# Substitutions in a minibinder against glycine N-acyltransferase

The target is isoform 2 of glycine N-acyltransferase, from Theria.

Target sequence: MMLPLQGAQMLQMLEKSLRKSLPASLKVYGTVFHINHGNPFNLKAVVDKWPDFNTVVVCPQEQDMTDDLDHYTNTYQIYSKDPQNCQEFLGSPELINWKQHLQIQSSQPSLNEAIQNLAAIKSFKVKQTQRILYMAAETAKELTPFLLKSKILSPNGGKPKAM

Starting binder sequence: MTIEEIRKRAEESIKRLEGLPPRERIRLGRKLFAELVEKVLERLGEMTSDDINDLYIKMMILYKFAKYDSEDIEDKWNMLSDRIALQIFELRR

Every structure here, and every judgment that a substitution strengthens, weakens or preserves binding, is computed rather than measured.

## Candidate 1: N53D+M60D

In the N53D+M60D variant, predicted binding is about as strong as in the baseline, the best design so far and for now the starting sequence. On binder helix 3, D53 loses the asparagine's hydrogen bond to the backbone of target H37. D60 still packs against target F41 and adds a hydrogen bond to target Y72. Loss and gain may cancel, and neither substitution is kept.

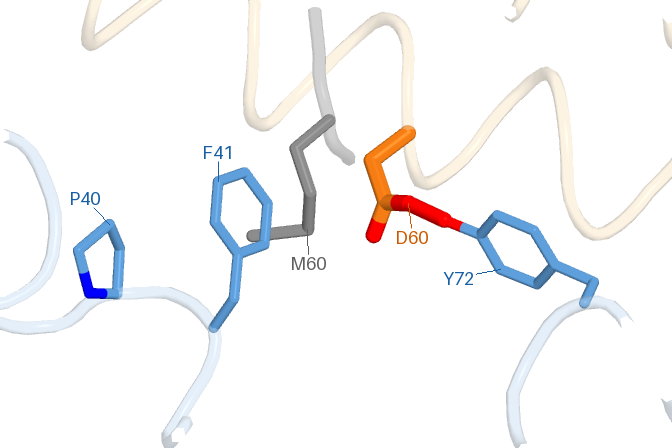
M60D beside target P40, F41 and Y72, with the old side chain gray, the new one orange and target residues blue. Only one of the repeated predictions is pictured each time, with dashes for its possible hydrogen bonds; the description keeps to bonds found in a majority of the models.

## Candidate 2: E74D

There is reason to expect that E74D makes binding neither stronger nor weaker. The shorter acid, on binder helix 4, still rests against target Y72 but gives up hydrogen bonds to target H71 and Q103, suggesting that these contribute little. The baseline stands.

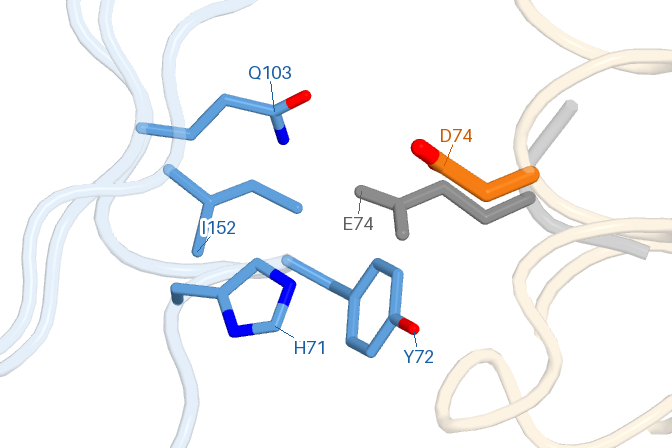
E74D with target H71, Y72 and Q103.

## Candidate 3: Y56L+E90K

The modelled complex bearing Y56L+E90K is likely far looser than the baseline's. On binder helix 3, Y56 spans target H34 and F41, whereas leucine reaches only H34. On helix 4, K90 loses the glutamate's packing against target M135. Either loss could matter, and both substitutions are dropped.

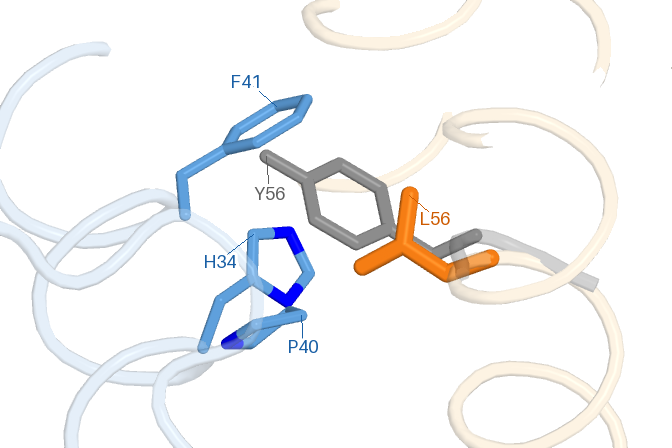
Y56L with target H34, P40 and F41.

## Candidate 4: N78A

According to the prediction, the N78A variant binds worse than the baseline. Alanine on binder helix 4 preserves packing against target R131 but has no amide to hydrogen-bond with target Q105. Binder D82 also loses its salt bridge to R131. The asparagine may help organize this polar patch, and it stays.

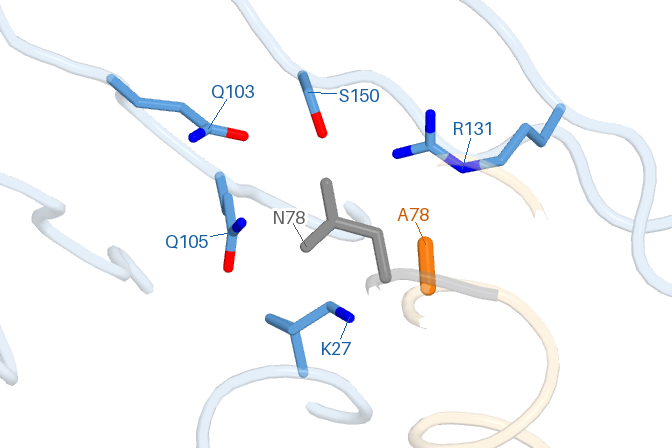
N78A with target K27, Q105 and R131.

## Candidate 5: Y56R+E74T

In the Y56R+E74T variant, predicted binding is far weaker than in the baseline. Binder R56 makes hydrogen bonds to target H34 and the H37 backbone but leaves target F41. Binder T74 loses the bonds to target H71 and Q103 and only grazes Y72. The new hydrogen bonds apparently cannot repay what is lost, and the pair is discarded.

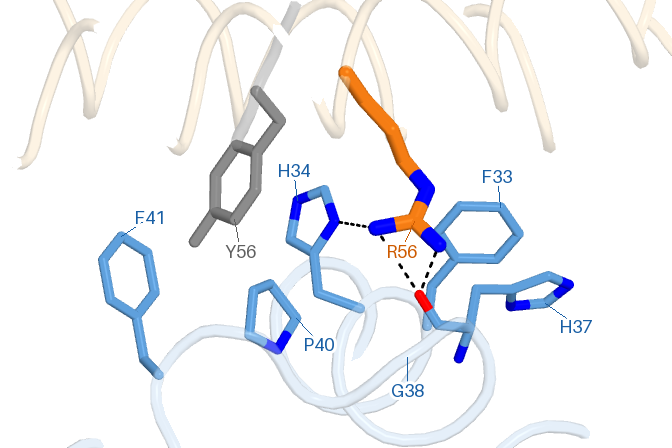
Y56R with target F33, H34, H37 and F41.

## Candidate 6: E74K

E74K can be expected to leave binding about the same. Like aspartate, lysine keeps the packing against target Y72 without the hydrogen bonds to target H71 and Q103. Tolerance of a full reversal suggests that charge matters little here. The baseline retains E74.

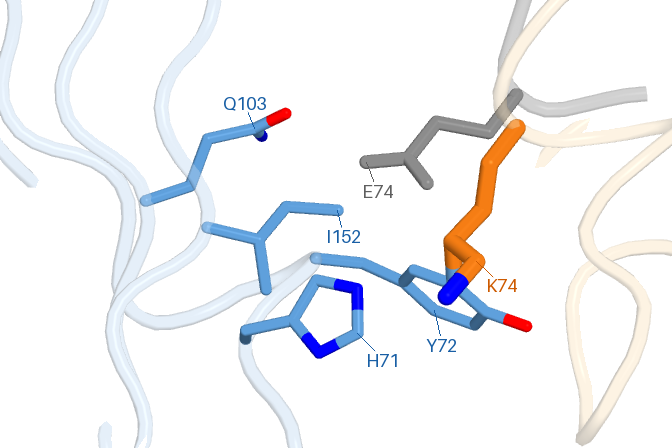
E74K with target H71, Y72 and Q103.

## Candidate 7: K64R+R83K

With K64R+R83K, the modelled complex is likely about as tight as the baseline's. On binder helix 3, R64 lies against target F41 as lysine does, while K83 on helix 4 loses steady contact with target L133. Both exchanges preserve a long, positive side chain, which may explain the tolerance. Neither is adopted.

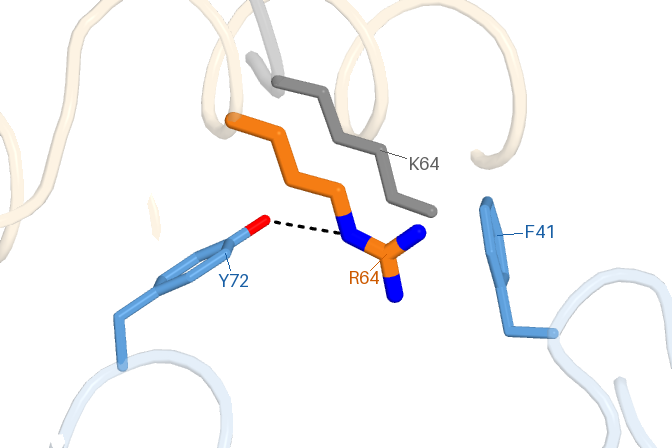
K64R with target F41 and Y72.

## Candidate 8: S70I

The prediction is that the S70I variant binds much like the baseline. Serine and isoleucine alike only brush target Y72 from this binder loop, so the added hydrophobic surface probably has little to bury itself against. S70 remains.

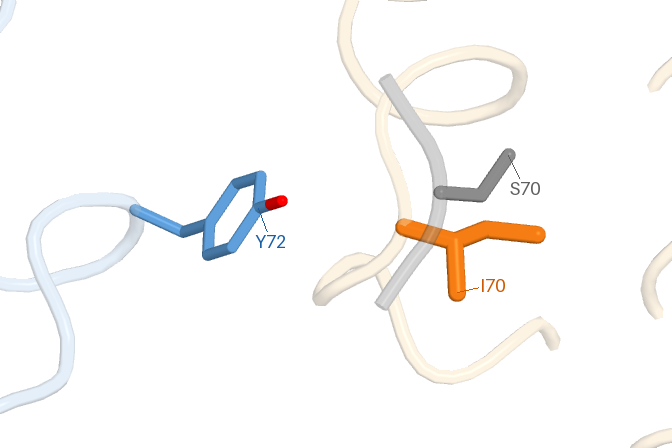
S70I with target Y72.

## Candidate 9: K67R

In the K67R variant, predicted binding is stronger than in the baseline. On binder helix 3, arginine packs against target Y72 and hydrogen-bonds to target T73, just as lysine does. The gains appear next door, where binder Y68 now packs against target D70 and Y72 and hydrogen-bonds to D70, although some contacts farther away are lost. Arginine's broad, flat guanidinium group may help settle the binder against this target loop. K67R enters the baseline.

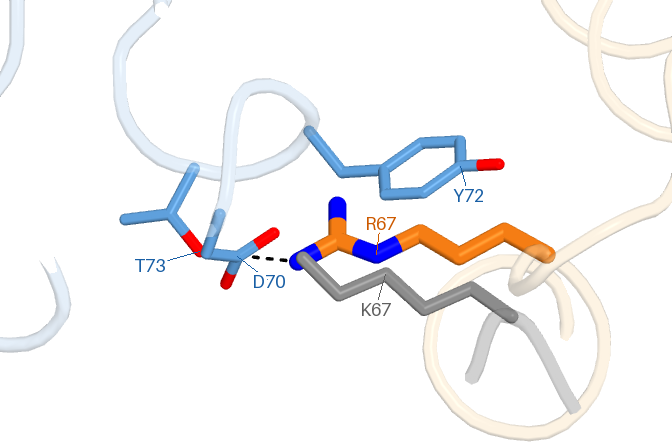
K67R with target D70, Y72 and T73.

## Candidate 10: R67A+R93Y

There is reason to expect that R67A+R93Y weakens binding. Binder A67 still touches target Y72 but loses the hydrogen bond to T73, and binder Y68 loses its contacts with that loop. At the binder's C-terminus, residue 93 hardly meets the target in either form. Position 67 is therefore the likelier cause, though it is not tested alone. The baseline is unchanged.

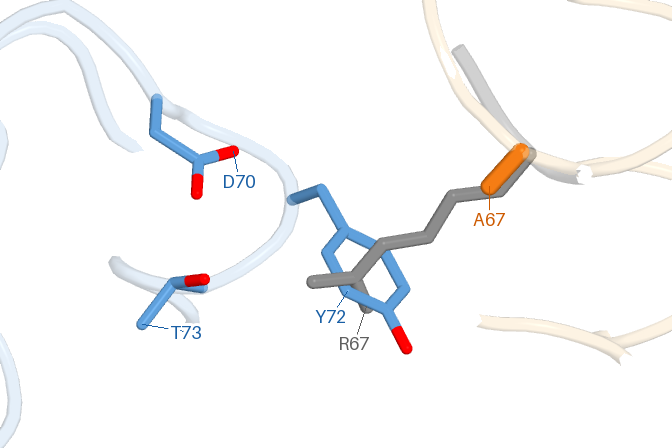
R67A with target D70, Y72 and T73.

## Candidate 11: K64F+I88R

The modelled complex bearing K64F+I88R is likely much looser than the baseline's. Binder F64 maintains contact with target F41. On binder helix 4, I88 packs against target Y29 and F33, while arginine retains only F33. A charge on this aromatic patch is a plausible cost, but F64 could share the blame. Both are dropped.

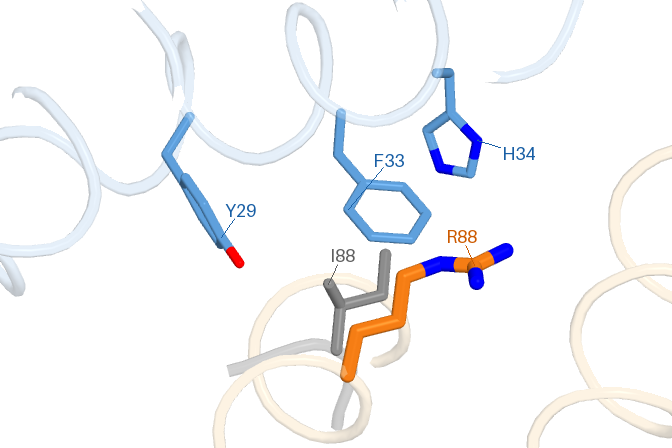
I88R with target Y29, F33 and H34.

## Candidate 12: E74R+L86M

According to the prediction, the E74R+L86M variant binds worse than the baseline. Binder residue 74 stays against target Y72. On binder helix 4, M86 keeps target L26 and M135 but trades F146 for L133. Flexible methionine may fit this hydrophobic surface less well than branched leucine, though the contacts do not settle the cause. Neither substitution is kept.

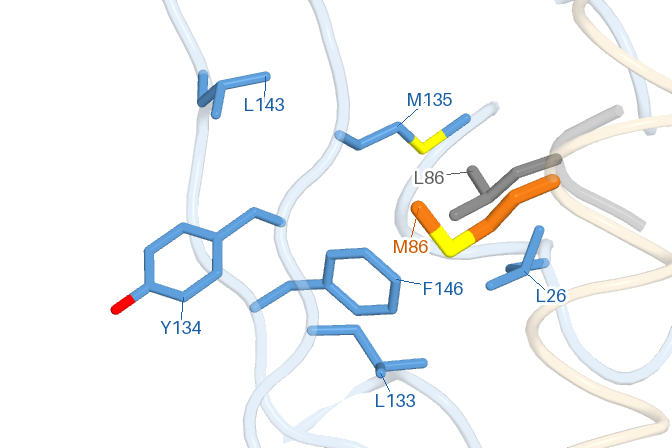
L86M with target L26, L133, M135 and F146.

## Candidate 13: E74M+A85L

In the E74M+A85L variant, computed binding is far weaker than in the baseline. Binder M74 keeps target Y72 and adds I152. On binder helix 4, A85 sits against target L26, whereas leucine meets K27 and G30 instead. Because position 74 tolerates other substitutions, crowding at 85 is the more plausible explanation, though unproven. The pair is set aside.

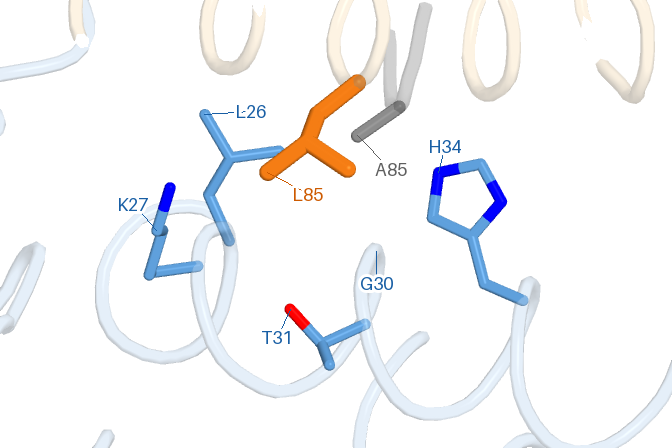
A85L with target L26, K27 and G30.

## Candidate 14: Y56R

Y56R alone is expected to make binding much weaker, so it could account for candidate 5 without E74T. This time arginine touches both target H34 and F41, as tyrosine does, so its own contacts do not explain the drop. Elsewhere, binder I57 loses target F41, and binder S81 loses its hydrogen bond to target K27. Y56 stays.

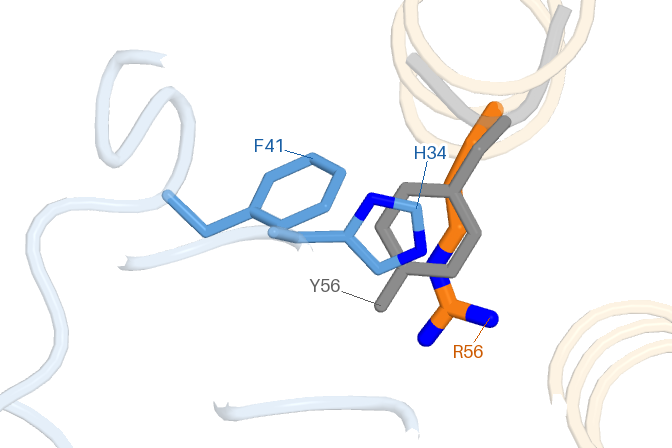
Y56R with target H34 and F41.

## Candidate 15: Y56E

With Y56E, the modelled complex is likely far looser than the baseline's. Glutamate packs against and hydrogen-bonds to target H34 but loses F41. Both charges now fare badly here, as does leucine in its paired test, suggesting that the site prefers a broad, neutral aromatic ring. The baseline keeps its tyrosine.

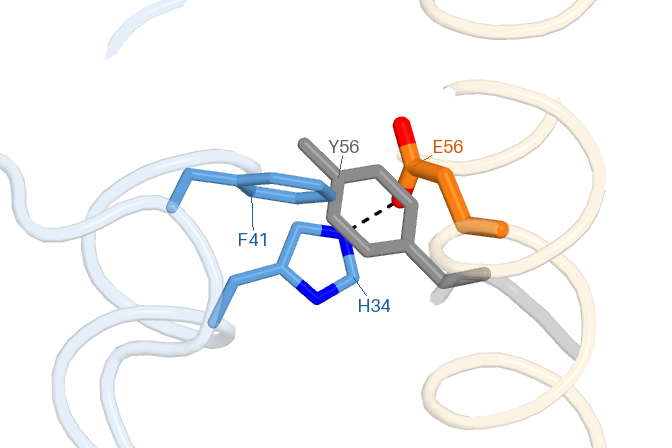
Y56E with target H34 and F41.

## Candidate 16: F89Y

The F89Y variant is predicted to bind about as well as the baseline. On binder helix 4, tyrosine preserves the packing against target R19 and L22 and the hydrogen bond from its own backbone to R19, and it also reaches target M135. The shared ring probably does most of the work. F89 is retained.

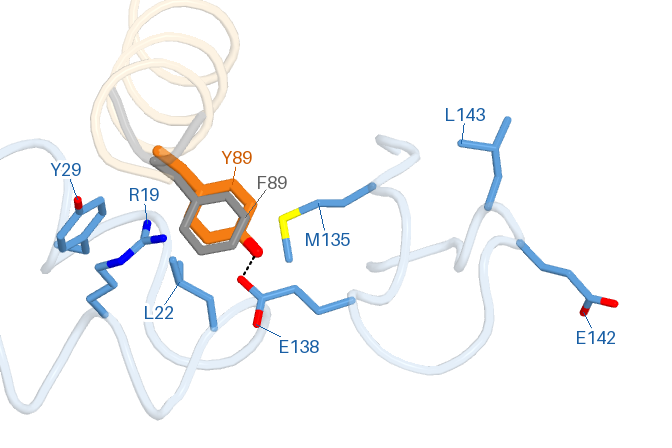
F89Y with target R19, L22 and M135.

## Candidate 17: N53H+I57V

In the N53H+I57V variant, predicted binding is stronger than in the baseline. On binder helix 3, H53 keeps the baseline's hydrogen bonds to target H34 and the H37 backbone while adding packing against H34, H37 and P40. The smaller binder V57 still touches target P40 and F41. Binder I61 gains contact with F41 as binder Y56 loses it.

Histidine may help by combining hydrogen bonding with a flat packing surface, but its effect cannot be separated from valine's. Both are carried forward.

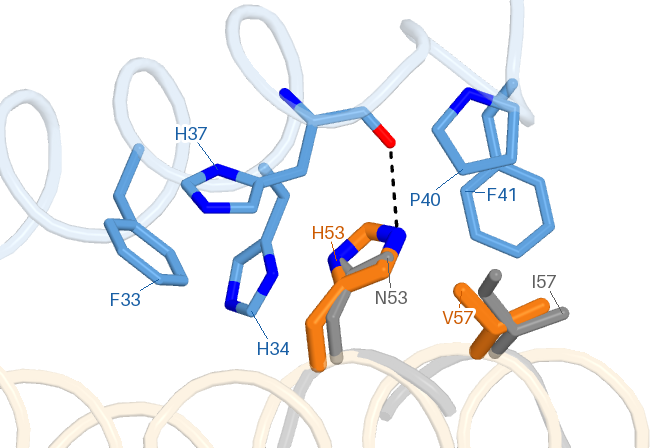
N53H+I57V with target H34, H37, P40 and F41.

## What this target wants from a binder

The best design overall carries N53H+I57V+K67R. It is predicted to bind better than the starting design, and its interface is modelled with confidence.

Final binder sequence: MTIEEIRKRAEESIKRLEGLPPRERIRLGRKLFAELVEKVLERLGEMTSDDIHDLYVKMMILYKFARYDSEDIEDKWNMLSDRIALQIFELRR

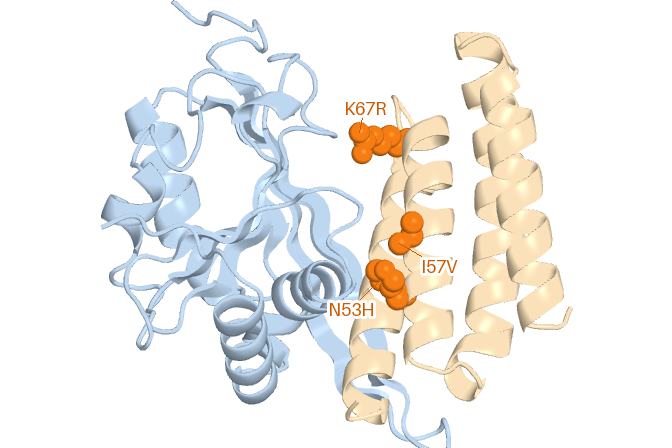
The whole final complex, with the target pale blue, the binder pale orange and side chains that differ from the start as orange spheres.

On binder helix 3, the predictions favor tyrosine at 56 against target H34, and the H53 and V57 pair against the target patch spanning H34 to F41. They prefer arginine at 67, which joins binder Y68 in engaging target D70, Y72 and T73.

On binder helix 4, they favor asparagine at 78 for its hydrogen bond to target Q105, and accept phenylalanine or tyrosine at 89. Paired substitutions suggest, less firmly, keeping a small residue at 85 and branched hydrophobic ones at 86 and 88. Binder E71, D75 and D82 form salt bridges with basic target residues, but their importance is untested.

The predictions offer little reward for the changes tried at binder positions 70 and 74. They argue most clearly against a charge at 56, even one that adds hydrogen bonds, and more tentatively against alanine at 67, bulk at 85 or a charge at 88.